Antibody variants against a helix-hairpin-helix protein

The target was a helix-hairpin-helix domain-containing protein from the Rhizobium/Agrobacterium group.

Target sequence: MHSRQPTKRSDLVIRSNLPGWLIKALRESGVKRLSRLQQMSDKEVLDLPGVGTRSLQIIRTALAPDQQMH

Starting heavy and light variable domains, each numbered sequentially: VH: EVQLQQSGAELVRPGALVKLSCKASGFDIDSPYIHWVKQRPEQGLELIGWIDLDDGTTIYDPKFQDKASITADTSSNTAYLQLSSLTSEDTAVYYCARLSRFSPNYWGQGTTLTVSS VL: DIKMTQSPSSMSASLGESVTITCKASRDILNFLSWYQQKPWKSPKTLIYYASKLDDGVPSRFSGSGSGQDYSLTISSLESDDTATYYCLQQFSLSGTFGSGTKLELK

Predicted structure:
């Protein structure tokens, strides 16, 4: 008897641990899912209004797989 | 330009429920967020919360989580503020606003709510 | 929660003078601070967003400055029309927080 129980975390930017100001900026550009955000290149992220290199670092750190080991 | 038109003044009794409206119109809407702001007589501005008019997502200031309910009708670009279990503390002018961090901001004309026994 | 400390609570000044109003946040808010003017019996009007950007139609005698936790609104060459209450707003957090306001009166 096989059962798949996927581990669920919300894919929604609004439910993430990102800073509130960054959540609002991402949503203003139509980026509402972490999966979409994770697929964006560094250039694409930096082209978003109100998003710079510090924001990019925050995004990459927050979505890194090692964050989830703890 | 964006215009925010609010519903008319309300006079209600304690314990009642009221629903205020804010219709957004105009071109070049850069931010989907409508904020609700409370101002008691001769007092300052308090942010109640906001709603994303595109998808109905809401955020509340903790002080208002049990008092206020913010909703929207995306087809008419209208946000609503519902206030429950009204007391004299709810007597205030209520503003809706588009409060963007990176672009111009817009304010409605305000709706006066009077809670009187 | 981010606390905003606005000062002074009230002030008087003469035509042509320059005044400065301050807001201090309880943490770094990365310039996500706006300034508003509210005249009696009127809705607020936006002056400044993103700490230093003038909103449309705002005279250049209004200026915003600051970074980190400390922000200021400066009004130069005061006019009688500047009699109003001024508020800051932090938009660093999802919910945001207004300052308590500064009432400015012209002598």
């Amino acid at each position: 008897m096989h059962s798949r129980q996927p581990t669920k975390r919300s894919d929604l930017v609004i439910r993430s641990n990102l800073p509130g100001w960054l959540i609002k900026a991402l949503r203003e550009s139509g980026v509402k899912r972490l999966s979409r955000l994770q697929q964006m290149s560094d250039k694409e992220v930096l082209d978003l209004p109100g998003v710079g290199t510090r924001s990019l670092q925050i995004i990459r750190t927050a979505l890194a797989p090692d964050q989830q080991m703890h | 330009e964006v215009q925010l038109q609010q519903s008319g003044a309300e006079l209600v009794r304690p314990g009642a429920l009221v629903k205020l409206s804010c219709k957004a119109s105009g071109f070049d809407i850069d931010s989907p967020y409508i904020h609700w702001v409370k101002q008691r007589p001769e007092q300052g501005l308090e942010l109640i919360g906001w709603i994303d008019l595109d998808d109905g997502t809401t955020i509340y200031d903790p002080k208002f989580q049990d008092k206020a309910s913010i909703t929207a009708d995306t087809s008419s670009n209208t946000a609503y503020l519902q206030l429950s279990s009204l007391t004299s503390e709810d007597t205030a002018v209520y503003y809706c606003a588009r409060l963007s961090r990176f672009s111009p901001n817009y304010w409605g004309q305000g709706t006066t709510l009077t809670v009187s026994s | 929660d981010i606390k905003m400390t606005q000062s002074p609570s009230s002030m008087s000044a003469s035509l042509g003078e320059s005044v400065t109003i301050t807001c201090k946040a309880s943490r770094d808010i990365l310039n996500f601070l706006s300034w508003y003017q509210q005249k009696p019996w009127k809705s607020p009007k936006t002056l400044i967003y993103y700490a230093s950007k003038l909103d449309d139609g705002v005279p250049s005698r209004f200026s915003g400055s600051g970074s980190g936790q400390d922000y200021s609104l400066t009004i130069s060459s005061l006019e009688s029309d500047d009699t109003a209450t001024y508020y800051c707003l932090q938009q660093f957090s999802l919910s945001g927080t207004f300052g308590s306001g500064t009432k400015l009166e012209l002598k």

Nothing was tested at the bench, so every structure and binding effect here is a computed prediction.

The first variant was heavy Y33N + T57V with light F92Y + S93R. Heavy Y33 had touched target K24 and E28, and heavy T57 target I14 and R27. Light F92 had rested on target W21, while light S93 only grazed the target. The edits were predicted to hurt binding badly, and the starting design remained the running best. No reliable pose emerged, so the loss could not be traced to any one edit.

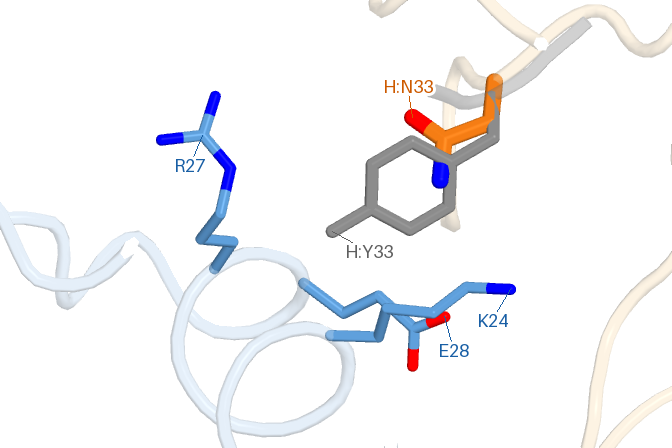
Heavy Y33N overlaid on the earlier pose near target K24, R27 and E28, with the old side chain gray, the new one orange and the target blue. Only one of the repeated predictions is pictured each time, with dashes for its possible hydrogen bonds; the text goes by what most predictions agree on, which may be fewer bonds.

Next came light F32I + L94Y. Light F32 had lain against target W21, and light L94 against target G20, I23 and K24. The prediction was much weaker binding. The complex could not be placed with confidence, but tyrosine may have been too bulky for a spot so close to the target helix.

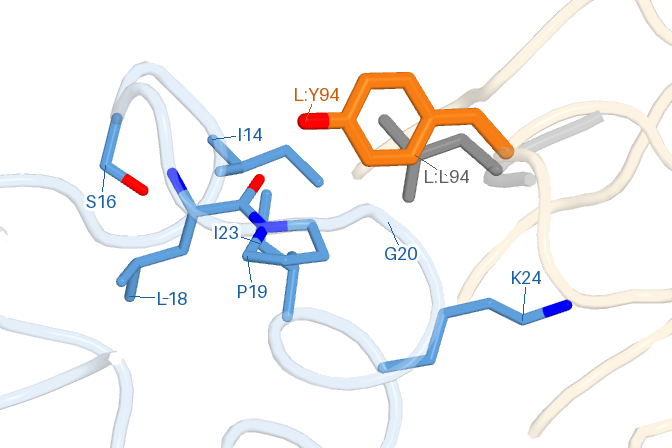
Light L94Y overlaid on the earlier pose near target G20, I23 and K24.

Heavy W50E + D55Q + R101H was combined with light L94E. Heavy W50, heavy R101 and light L94 had all touched target K24. Heavy R101 had also formed a salt bridge with target E28, as heavy D55 had with target R27 and K32. This variant was expected to bind far less avidly than the running best. Its pose was uncertain, though charged glutamates plausibly made poor substitutes for nonpolar packing, even near a lysine.

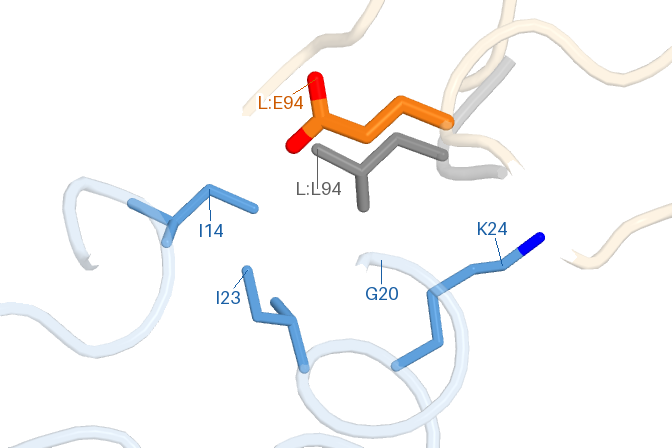
Light L94E overlaid on the earlier pose near target I14, G20, I23 and K24.

The following variant was heavy S31T + R101L. Heavy S31 had just brushed target E28, while heavy R101 paired with E28 but also sat near the like charge of target K24. The edits were predicted to help binding, and this became the running best. Heavy T31 made no lasting contact. Heavy L101 packed against target K24, A25 and E28 and made a backbone hydrogen bond to E28, and light Q91 and S93 gained backbone hydrogen bonds to K24. Removing the repulsion probably let K24 settle against the light chain, outweighing the lost salt bridge, although neither edit was tested alone.

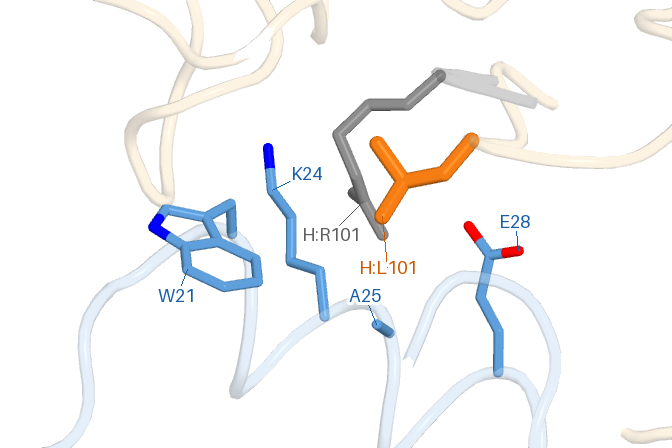
Heavy R101L beside target W21, K24, A25 and E28.

Heavy D52Q was then paired with light F92R. Heavy D52 had formed salt bridges with target R27 and K32, and light F92 had packed on target W21 and bonded to it backbone to backbone. Modelled binding weakened sharply, with no dependable pose. Losing either the acid beside two basic residues or the ring against tryptophan could have been responsible.

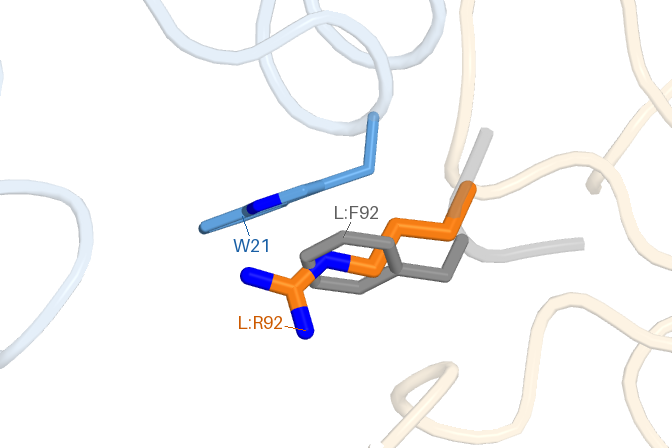
Light F92R beside target W21.

Heavy Y33L + D52K + F102W came with light L30F. In the running best, heavy Y33 touched target R27 and E28, heavy D52 paired with target R27 and K32, and heavy F102 covered target A25, P49 and G50. Light L30 met target W21 and R54. The variant was predicted to bind much less tightly, and its placement was unresolved. Lysine at heavy 52 would face two positive charges, a likely penalty, and the larger rings may have added crowding.

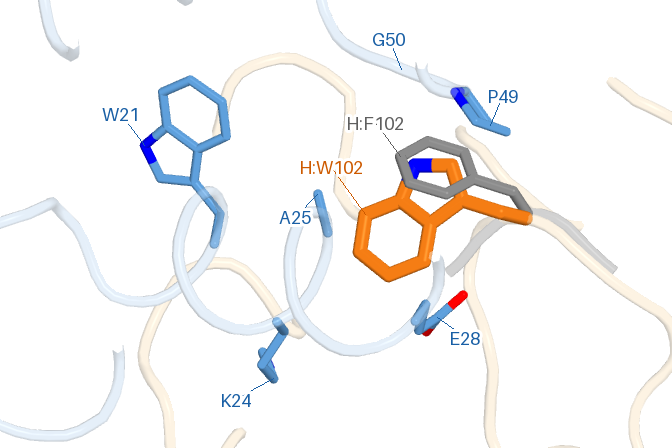
Heavy F102W overlaid on the earlier pose near target A25, P49 and G50.

Another variant carried heavy S100L + L101V + F102M with light L30E. Heavy S100 had hydrogen-bonded to target E28, heavy L101 and F102 had spanned the target surface from K24 across to G50, and light L30 had touched target W21 and R54. The edits were expected to hurt binding. No trustworthy pose was found, but reshaping three consecutive residues may have spoiled the fit of the third heavy loop.

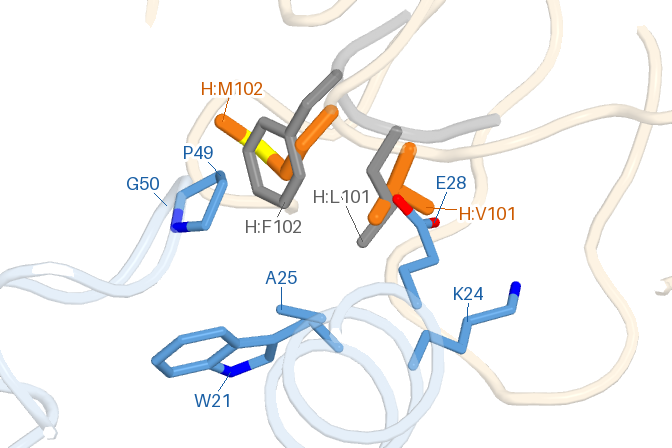
Heavy L101V + F102M near target K24, A25, E28, P49 and G50.

Heavy D30K + P32L was tried with light F32L + Q91G. Neither heavy residue had held a steady contact. Light F32 had packed on target W21, and light Q91 had made a backbone hydrogen bond to target K24. Predicted binding strengthened, making this the running best. Heavy K30 gained a backbone hydrogen bond to target K32, heavy L32 stayed clear of the target, and heavy Y33 gained a hydrogen bond to target E28. Light L32 and G91 preserved their predecessors' contacts, suggesting that neither large side chain was needed. The gain may have come from a shift in the first heavy loop.

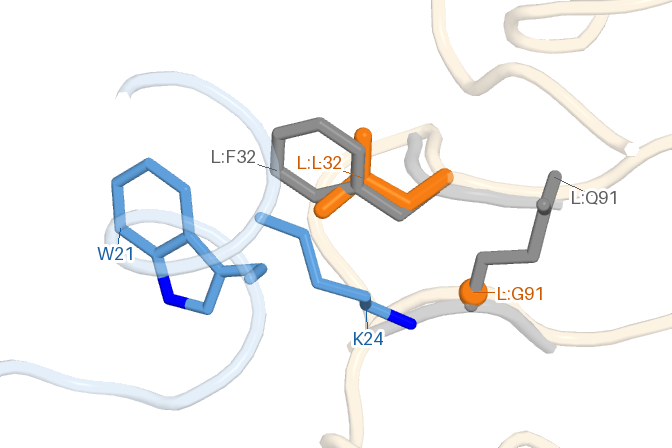
Light Q91G + F32L beside target W21 and K24.

Then came heavy T31D + F102Y. Heavy T31 had by now come to rest on target E28, and heavy F102 lay on target A25, P49 and G50. This variant was expected to bind less avidly than the running best. Heavy D31 hardly reached E28, heavy Y102 lost P49, and heavy Y33 lost its hydrogen bond to E28. Aspartate was probably repelled by the glutamate, and the added hydroxyl may have suited the nonpolar patch poorly.

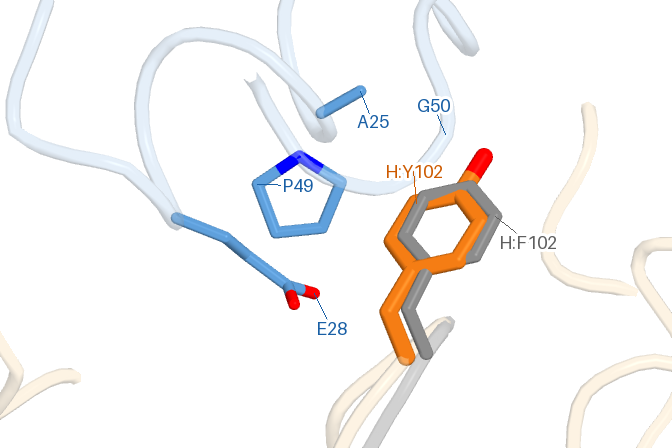
Heavy F102Y beside target A25, E28, P49 and G50.

Heavy D52N + L101Q was joined by light F92T + S93I. Heavy D52 had paired with target R27 and K32, and heavy L101 had contacted target K24 and E28. Light F92 had lain on target W21, and light S93 had bonded to target K24. The edits were predicted to hurt binding severely, leaving no credible pose. Asparagine resembles aspartate in shape but lacks its charge, and two nonpolar side chains also turned polar, so several causes were plausible.

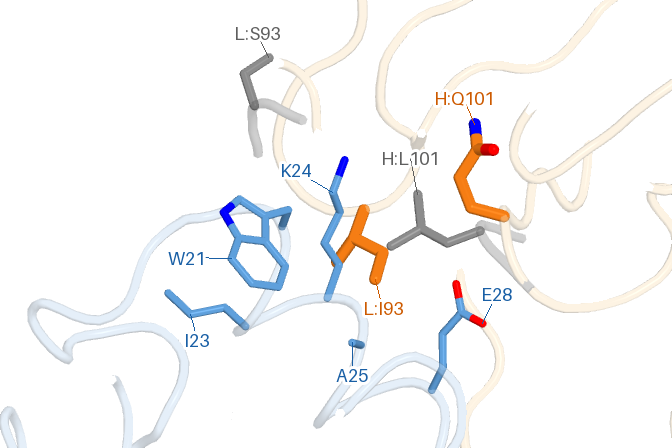
Heavy L101Q and light S93I overlaid on the earlier pose near target W21, K24, A25 and E28.

The next variant was heavy Y33R + W50N + D52N + D54S. Heavy Y33 had bonded to target E28, and heavy W50 had leaned on target K24. Both aspartates had formed salt bridges with target K32, and heavy D52 also with target R27. Computed binding was far weaker, and the pose was undetermined. Removing two acids while adding an arginine probably undid the charge match with R27 and K32.

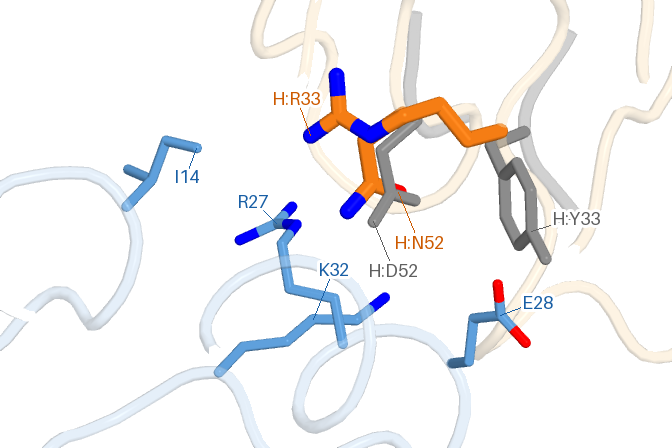
Heavy Y33R + D52N overlaid on the earlier pose near target R27, E28 and K32.

Heavy W50L was paired with light S93W. Both old residues had met target K24, the tryptophan by packing and the serine through a backbone hydrogen bond. The variant was predicted to bind less tightly than the running best. Heavy L50 lost touch with the target, whereas light W93 kept its bond and light L94 gained a similar one. Heavy T57 slipped off target I14, and heavy L101 lost its bond to target E28. These distant changes suggested a shift of the whole interface, which either edit could have caused.

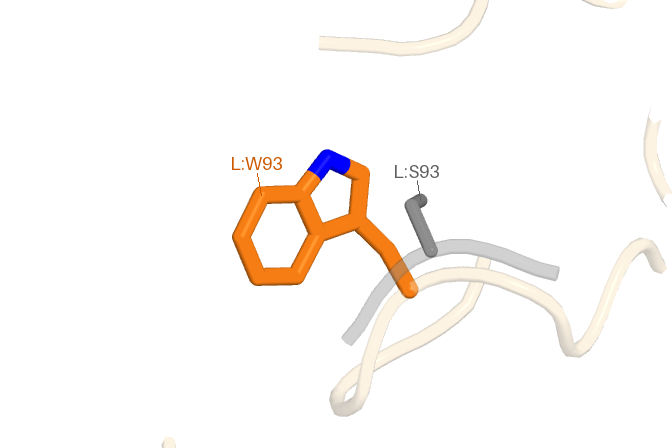
Light S93W, with no target residue near enough to draw.

Heavy D52Y came with light L32F, a return to the starting residue. Heavy D52 had paired with target R27 and K32, and light L32 had touched target W21. The edits were expected to hurt binding. Light F32 still packed on W21. Heavy Y52 lay against R27 without the salt bridges, heavy T57 let go of R27, and heavy K30 lost its bond to K32. A new salt bridge from heavy R98 to target E28 evidently did not compensate. The missing charge at heavy 52 was the likelier cause, since every replacement there had appeared in a poorer variant.

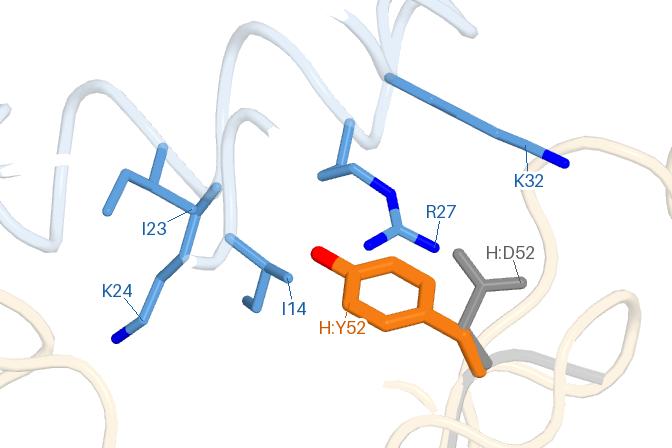
Heavy D52Y near target I14, R27 and K32.

Heavy W50T + I59L was combined with light G91I + F92I. Heavy W50 and light G91 had contacted target K24, heavy I59 target I14, and light F92 target W21. Predicted binding weakened greatly, and no convincing pose remained. Adjacent branched isoleucines may have distorted the light loop that held K24, or the rings at heavy 50 and light 92 may have been missed.

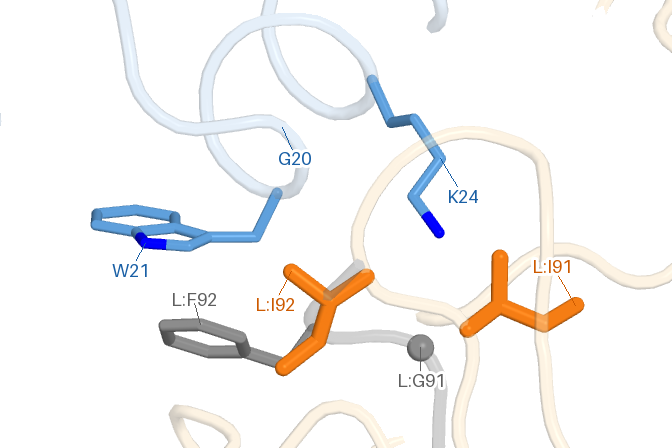
Light F92I + G91I overlaid on the earlier pose near target G20, W21 and K24.

Heavy I29S + Y33V + T57V was tried with light S93T. Heavy I29 had made no steady contact, heavy Y33 had bonded to and packed on target E28, and heavy T57 had touched target I14 and hydrogen-bonded to target R27. Light S93 had bonded to target K24. The variant was expected to bind more avidly and became the running best. Heavy S29 and V33 stayed off the target, heavy V57 packed on I14 and R27 without the hydrogen bond, and light T93 kept its backbone bond. Light L94 lost a contact with I14. These contacts did not explain the gain, but they showed that heavy Y33 and the hydroxyl at heavy 57 were dispensable here. Heavy T57V had also been in the first variant, a reminder that a combination's result says little about each member.

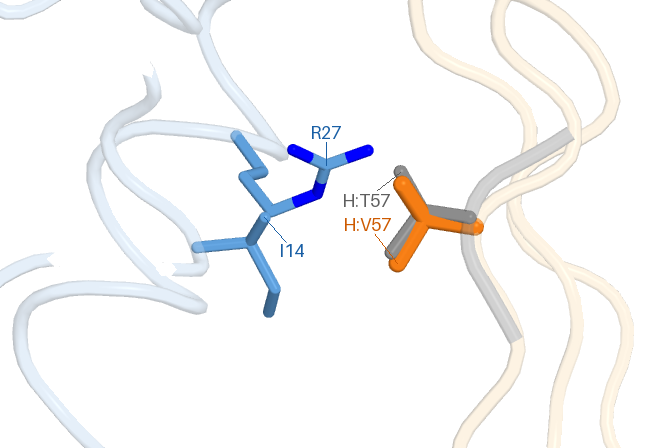
Heavy T57V beside target I14 and R27.

Light D55Q + G91P followed. Light D55 had no stable target contact, and light G91 had made a backbone hydrogen bond to target K24. The edits were predicted to help binding and were carried forward. Light Q55 remained out of contact, and light P91 kept the bond. Heavy L101 regained target A25 and heavy F102 gained a backbone hydrogen bond to target E28, while heavy W50 left K24 and heavy S100 lost its bond to E28. Proline may have steadied the loop in a useful shape, though its effect was not isolated.

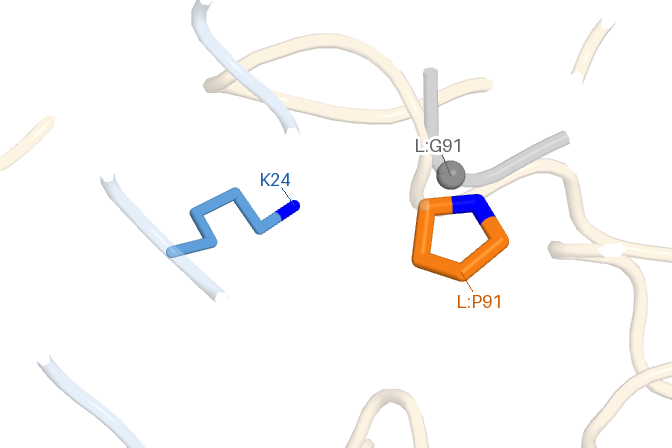
Light G91P beside target K24.

That variant was the best overall, with a confidently modelled interface and far better predicted binding than the start. It carried heavy I29S + D30K + S31T + P32L + Y33V + T57V + R101L and light F32L + D55Q + Q91P + S93T.

Final sequences: VH: EVQLQQSGAELVRPGALVKLSCKASGFDSKTLVIHWVKQRPEQGLELIGWIDLDDGVTIYDPKFQDKASITADTSSNTAYLQLSSLTSEDTAVYYCARLSLFSPNYWGQGTTLTVSS VL: DIKMTQSPSSMSASLGESVTITCKASRDILNLLSWYQQKPWKSPKTLIYYASKLQDGVPSRFSGSGSGQDYSLTISSLESDDTATYYCLQPFTLSGTFGSGTKLELK

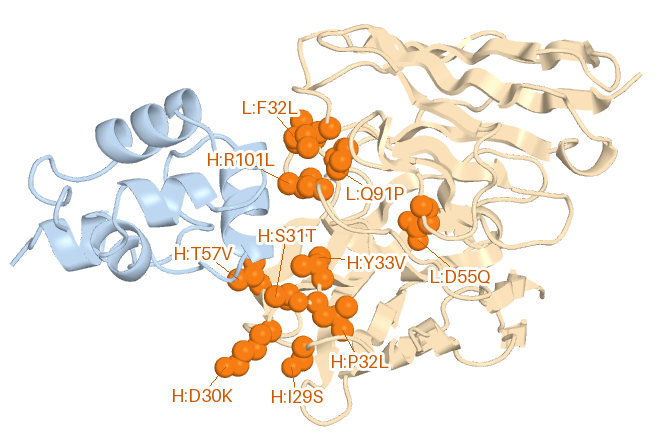
The final complex, with the target pale blue, the binder pale orange and side chains changed from the start as orange spheres.

The predictions favored a binder that met the target helix from G20 to E28 with nonpolar side chains and backbone hydrogen bonds. Target W21 was best served by light L30, L32 and F92, and target G20 and I23 by light L94. Target K24 took backbone bonds from light 91, 93 and 94, with glycine or proline at 91 and serine or threonine at 93 in the better designs. Leucine suited heavy 101 beside target K24 and A25, and phenylalanine suited heavy 102 over target P49 and G50. Target R27 and K32 called for acids at heavy 52, 54 and 55, with valine or threonine at heavy 57 against target I14.

The predictions argued against removing the charge at heavy 52, placing a positive side chain at heavy 101, or putting an acid at heavy 31 beside target E28. Variants that replaced heavy W50, heavy F102, light F92 or light L94 also fared worse. Because edits always came in groups, these preferences are inferences from combinations.